Side-chain substitutions in a minibinder designed against TusA

The target was the sulfurtransferase TusA, with the sequence: MTPSISDTTIQHHLDTQGLICPEPVMMLHRTIRKADAGEVIEILATDPATTRDIPNFCRHLGHTLVHQETLAENVDLNIDPDEIRVAGDDNAPTSATLYRYLVKKKNA

The starting design was a 75-residue helical minibinder: PSLKEMLEERIKLAEKMSFKEAARFLNEVFRNAFDLFLEMEESEDADEEFDDMEREFRRRKRLIREKKKEAKKNQ

In silico complex, binder last:
């Protein structure tokens, strides 16, 4: 059983809504490099690939996935106009599922 | 060849492409490369290799911005 999430202290908050793989995982890595060992990062994401990529990232680099949940559905996508999605997808959905992750940085 | 070297080669190929072609091509290249990296066995070099891939991803972003500017100048 995982510990209660309401008792977890979160030191870093990372908003990756509207971004697609691999950018959420790359932003997480940058945040982890700035964090102290054992600190917890909260990640918000809307790309469903993150449901596989963030657990794999934690396993591959040795961090701990403390929590993973679906927060909401029908969240409006806030697409950064400088980000490139698949070309020609002018009818991309304007809403997505919102995922939340807590990742704890490995000990050095 | 390393994933970093492969990404460098693909970015160079994209220099000759139009904005939309380069964006689509590199989006797929980077997605596949990161999927492969994350599915490989752990290695002692994983942090450094990921840093190298992040640098290439930033180079990709810079190239795509340049191409977007070029496409708008031709309008």
């Amino acid at each position: 059983m995982t510990p209660s999430i309401s008792d977890t202290t979160i030191q870093h908050h990372l908003d990756t809504q509207g971004l697609i793989c691999p950018e959420p995982v790359m932003m997480l890595h940058r945040t982890i490099r700035k964090a102290d060992a054992g600190e917890v990062i909260e990640i918000l994401a809307t790309d469903p690939a993150t449901t596989r990529d963030i657990p794999n990232f934690c396993r591959h680099l040795g961090h701990t996935l403390v929590h993973q949940e679906t927060l909401a559905e029908n969240v409006d996508l806030n697409i950064d106009p400088d980000e490139i999605r698949v070309a020609g997808d002018d009818n991309a959905p304007t809403s997505a599922t919102l995922y939340r992750y807590l990742v704890k940085k490995k000990n050095a | 060849p390393s994933l970093k070297e492969m990404l460098e080669e693909r970015i160079k190929l994209a220099e000759k492409m139009s904005f939309k072609e380069a964006a689509r091509f590199l989006n797929e290249v980077f997605r596949n490369a990161f999927d492969l990296f994350l599915e490989m066995e752990e290695s002692e070099d994983a942090d450094e290799e990921f840093d190298d891939m992040e640098r290439e991803f930033r180079r990709r972003k810079r190239l795509i911005r340049e191409k977007k500017k070029e496409a708008k100048k031709n309008q």

The site on TusA had a nonpolar core formed by P22, V25, M26, F57 and L61. Around it lay the target's H29 and H60, the charged E23, R30, R33, R52 and D53, and a loop carrying I84 and A87. The binder addressed this surface mainly through its second and third helices. All structures were computed, and changes in binding came from a model's assessment of each interface rather than from measurement. Each trial was built on, and compared with, the best design so far, termed the parent.

Trial 1 combined E42Y and E54W. The binder's loop residue E42 had rested against target H60, while E54, in helix 3, touched target M26 and formed a salt bridge with R30. For this pair, the predicted effect on binding was unfavorable. The variant could not be placed reliably on the target. Loss of the salt bridge may have contributed, but the two effects were not separable.

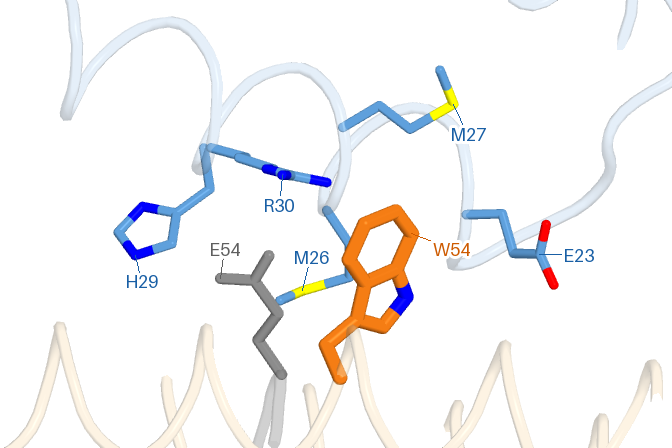
E54W near target M26, H29 and R30, with the old side chain gray, the new one orange and target residues blue. Only one of the repeated predictions is pictured each time, with dashes for its possible hydrogen bonds; some don't hold up in repeat predictions, and the text doesn't count them.

Trial 2 paired E39W in helix 2 with F57N in helix 3. E39 had only grazed target R52 and N56, whereas binder F57 lay against target P22, E23 and M26. With both included, the binder was expected to fall far short of the parent. No dependable binding geometry emerged, possibly because a broad aromatic contact had been removed, although E39W could also have mattered.

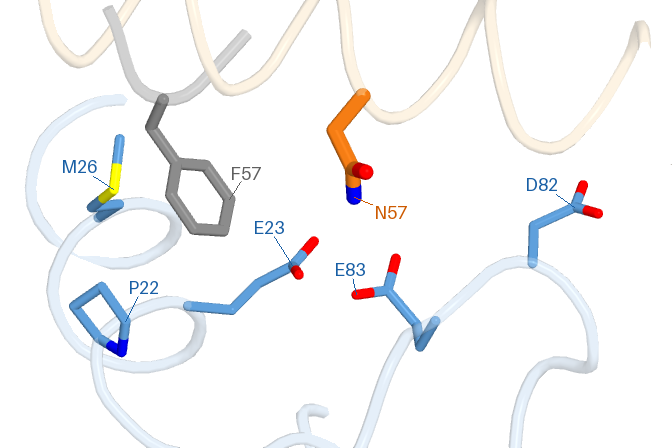
F57N overlaid on the parent's pose, beside target P22, E23 and M26.

Trial 3 introduced F34L and I64L. F34, in helix 2, had contacted target P22 and M26, while I64, in helix 3, had no consistent partner. Together these mutations were predicted to help binding, and the variant became the parent. L34 settled against target P22, V25 and D53, and L64 reached target I84. Binder A23, F37 and M53 gained contacts with target A87, L61 and M26, respectively. Either leucine might have improved the fit.

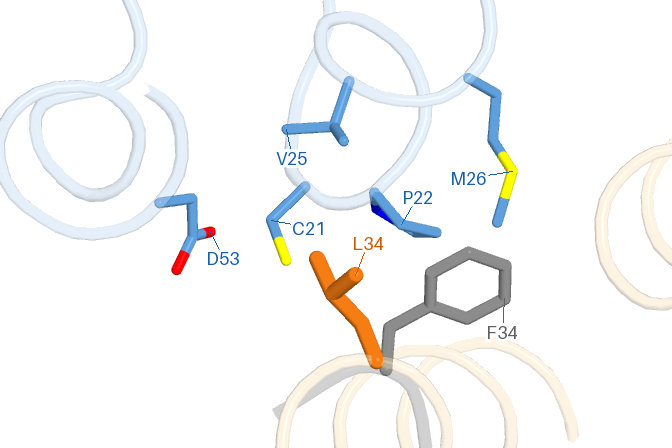
F34L among target C21, P22, V25, M26 and D53.

Trial 4 made the helix 2 mutation F37W. The phenylalanine had touched target H60 and L61, with a backbone hydrogen bond to H60. The variant was modelled as a better binder than the parent and was carried forward. W37 lay against target H29, F57 and L61, suggesting that its larger ring covered this patch more fully. Binder E42 also gained a salt bridge with target K106.

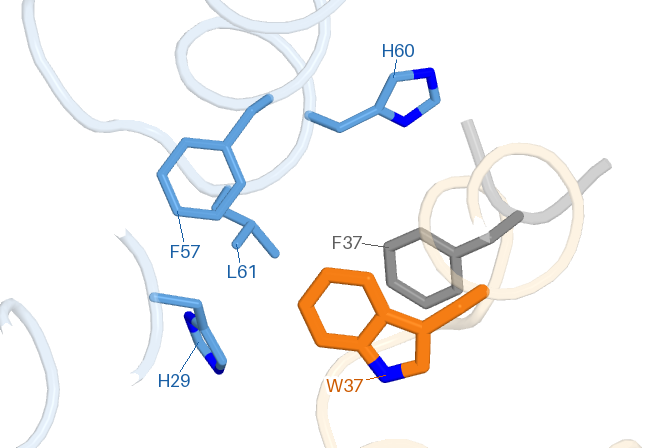
F37W beside target H29, F57, H60 and L61.

Trial 5 tested the neighbouring L38I, where leucine had contacted target F57 and made a backbone hydrogen bond to H60. When isoleucine was introduced, the prediction was an improvement, and the mutation was retained. I38 packed against both target residues, and binder E41 gained packing and a hydrogen bond with H60. Branching closer to the backbone may have seated the end of helix 2 more snugly.

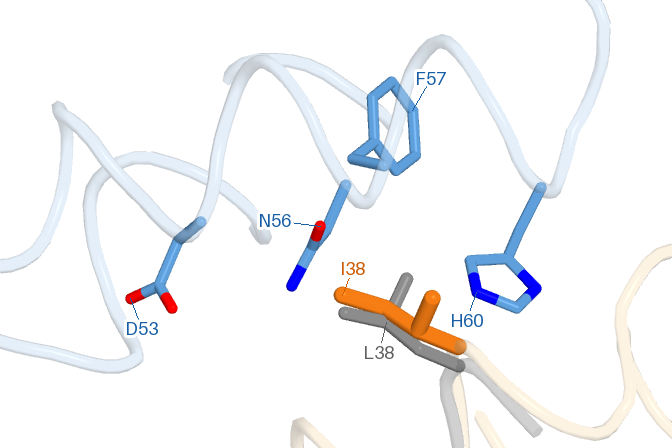
L38I near target D53, N56, F57 and H60.

Trial 6 combined N27Y and E54M. N27, in helix 2, had touched target A87, and E54 still engaged target M26 and R30. The computed verdict on this pair was strongly unfavorable, and the variant's placement was uncertain. Methionine could not preserve the salt bridge and tyrosine may have crowded the target loop, but neither change was tested alone.

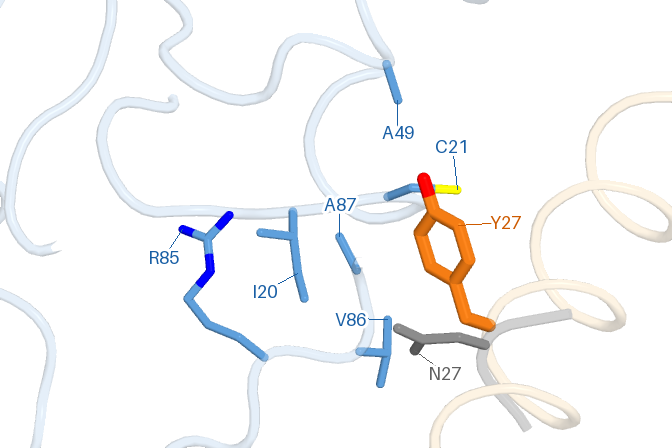
N27Y near target I20, C21 and A87.

In trial 7, D51E lengthened a helix 3 side chain that had formed salt bridges with target R30 and R33. With this mutation, the binder was expected to underperform the parent. E51 kept the bridge to R33 and touched target H29, but lost R30. The shorter aspartate apparently held its charge where both arginines could share it.

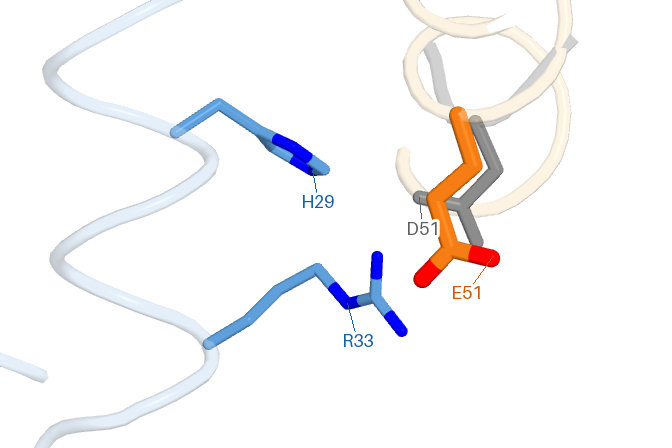
D51E beside target H29 and R33, with the parent overlaid on the new pose.

Trial 8 introduced F57R, replacing the binder ring that lay over target P22, E23 and M26. This mutation was predicted to hurt binding severely, and no reliable arrangement of the complex was found. Although arginine might have paired with target E23, the position seemed to need nonpolar bulk, in keeping with the earlier variant containing F57N.

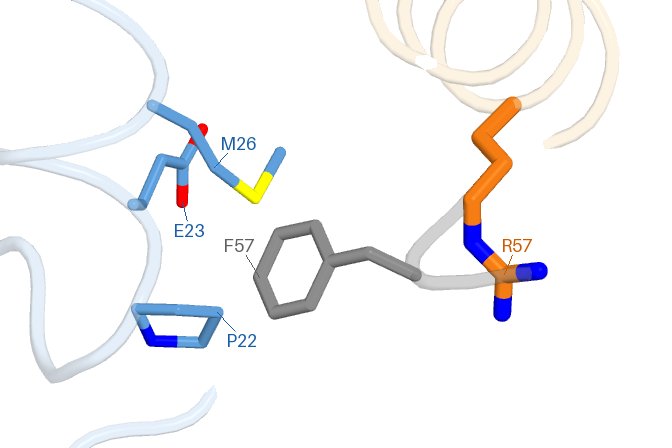
F57R overlaid on the parent's pose, beside target P22, E23 and M26.

Trial 9 joined D35Y to the reversion W37F, both in helix 2. D35 had formed a salt bridge with target R52 near the like-charged D53, and W37 had contacted target H29, F57 and L61. The variant was modelled as a far worse binder than the parent. Y35 packed against and hydrogen-bonded to target D53, while F37 kept only H29. Relief of charge repulsion was probably outweighed by the lost bridge, the reduced ring contact, or both.

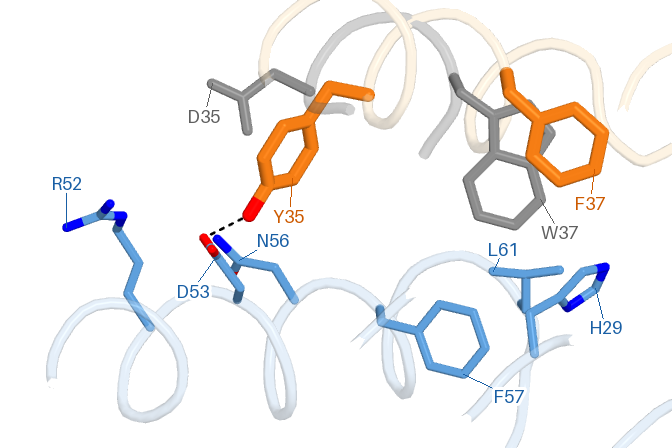
D35Y and W37F with target H29, R52, D53, F57 and L61.

Trial 10 tested L34P, at a leucine nestled among target C21, P22, V25 and D53. With proline introduced, the prediction was a large impairment. P34 touched only P22, and binder D35 lost its bridge to target R52. Proline offers less reach and lacks the backbone amide hydrogen, so it probably both underfilled the site and disturbed helix 2.

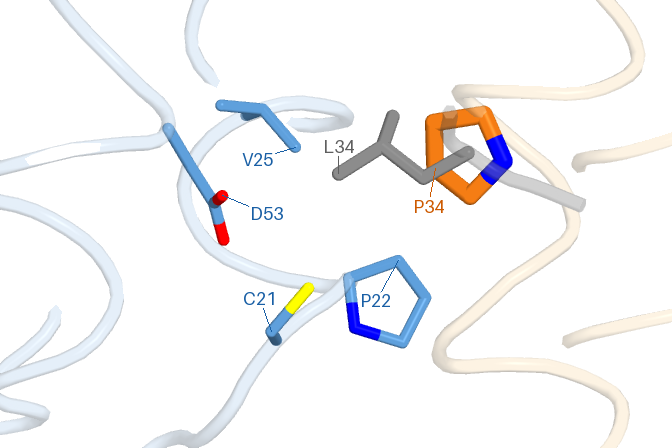
L34P among target C21, P22, V25 and D53.

In trial 11, A23M enlarged a helix 2 residue that had touched target A87. The computed effect on binding was strongly unfavorable. M23 contacted target I84 instead and the binder shifted, separating its F30, W37 and I38 from target P22, H29 and F57, respectively. There was perhaps too little room for methionine in the parent's orientation.

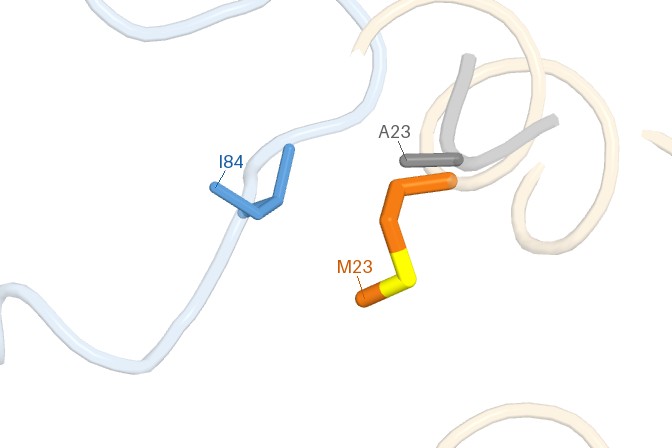
A23M beside target I84, with the parent overlaid on the new pose.

Trial 12 made L34N, again replacing the leucine that contacted target C21, P22, V25 and D53. With asparagine present, the binder was expected to fall well behind the parent. N34 retained only P22, and binder W37 and I38 lost target H29 and F57. Because even this roughly leucine-shaped residue fared far worse, nonpolar character appeared important here.

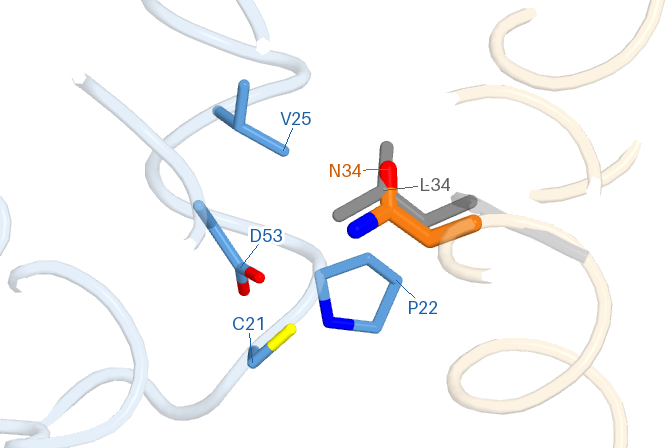
L34N among target C21, P22, V25 and D53.

Trial 13 was the reversion L64I, at a residue that touched target I84. It was predicted to leave binding about unchanged, and the parent was kept. I64 also reached I84, although binder F19 no longer did. This tolerance suggested that F34L had supplied most of the gain in trial 3, though the background had since changed.

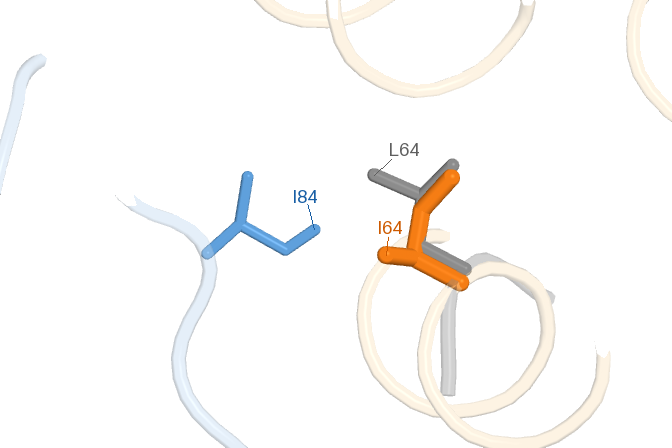
L64I beside target I84.

Trial 14 introduced E54I at the glutamate that touched target M26 and paired with R30. The variant was modelled as a worse binder than the parent. I54 kept M26 and added target H29, but the salt bridge disappeared, as did binder I38's packing against target F57 and H60. Nonpolar contact apparently could not replace the charge pair, consistent with both double mutants at this position.

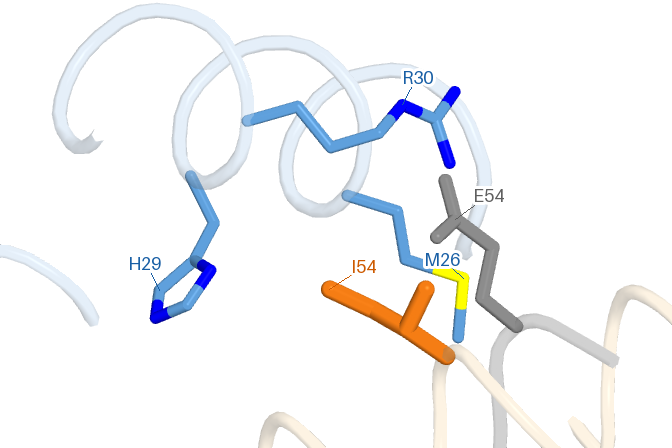
E54I beside target M26, H29 and R30.

Trial 15 combined L34Y and E41P. L34 had contacted target C21, P22, V25 and D53, and loop residue E41 had packed against and hydrogen-bonded to target H60. When both were introduced, the prediction was an impairment. Y34 touched V25 and D53 and hydrogen-bonded to the target backbone at D53 and F57, while P41 scarcely reached H60. Binder D35 also lost target R52. The new bonds seemingly did not offset these losses, but each mutation's share remained unknown.

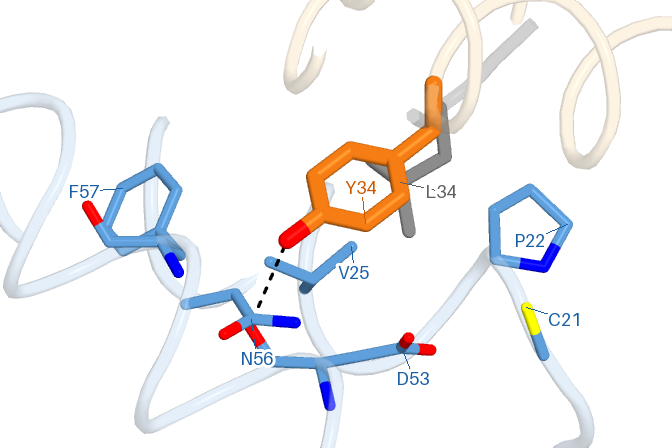
L34Y near target P22, V25, D53 and F57.

Trial 16 tested D47L in helix 3, where aspartate had held target R33 through a salt bridge and a backbone hydrogen bond. The computed verdict was unfavorable. L47 touched target L61 instead, and binder W37 and I38 rearranged their contacts. The link to R33 had probably helped to position this end of the helix.

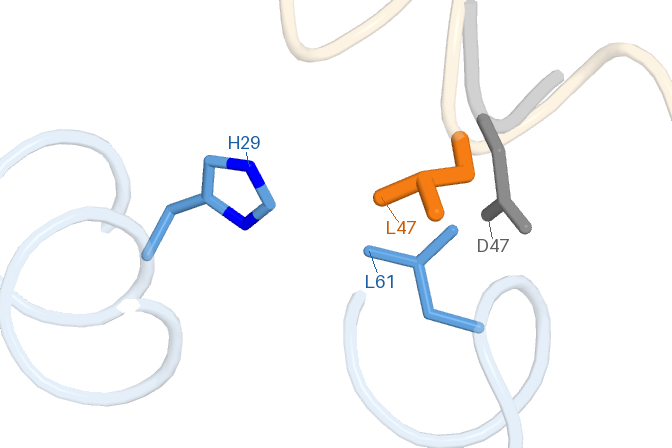
D47L near target H29 and L61, with the parent overlaid on the new pose.

The best design was therefore that of trial 5, which carried F34L, F37W, L38I and I64L and was predicted to bind far better than the start. Its sequence was: PSLKEMLEERIKLAEKMSFKEAARFLNEVFRNALDLWIEMEESEDADEEFDDMEREFRRRKRLLREKKKEAKKNQ

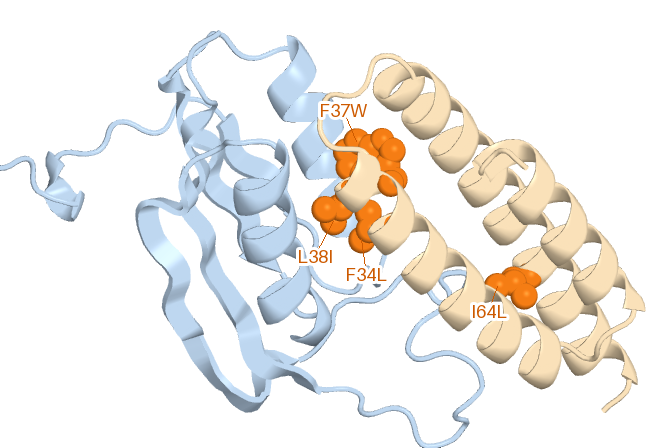
The final complex, with TusA pale blue, the binder pale orange and side chains differing from the start as orange spheres.

Overall, the predictions favored a binder with closely fitted nonpolar side chains at the centre of the site: leucine at 34 against target P22 and V25, tryptophan at 37 against target H29, F57 and L61, isoleucine at 38 against target F57 and H60, and phenylalanine at 57 over target P22 and M26. Beside the target loop, they preferred the small alanine to methionine at binder position 23 and accepted either leucine or isoleucine at 64.

At the rim, the predictions favored acidic binder residues facing the target's R30 and R33, namely D47, D51 and E54. Binder D35 and E41, facing target R52 and H60, also appeared worth keeping, although they were changed only in double mutants. The changes to avoid, by these predictions, were proline or polar residues at binder position 34, loss of the ring at 57, a longer acid at 51, and the exchange of rim salt bridges for nonpolar contacts.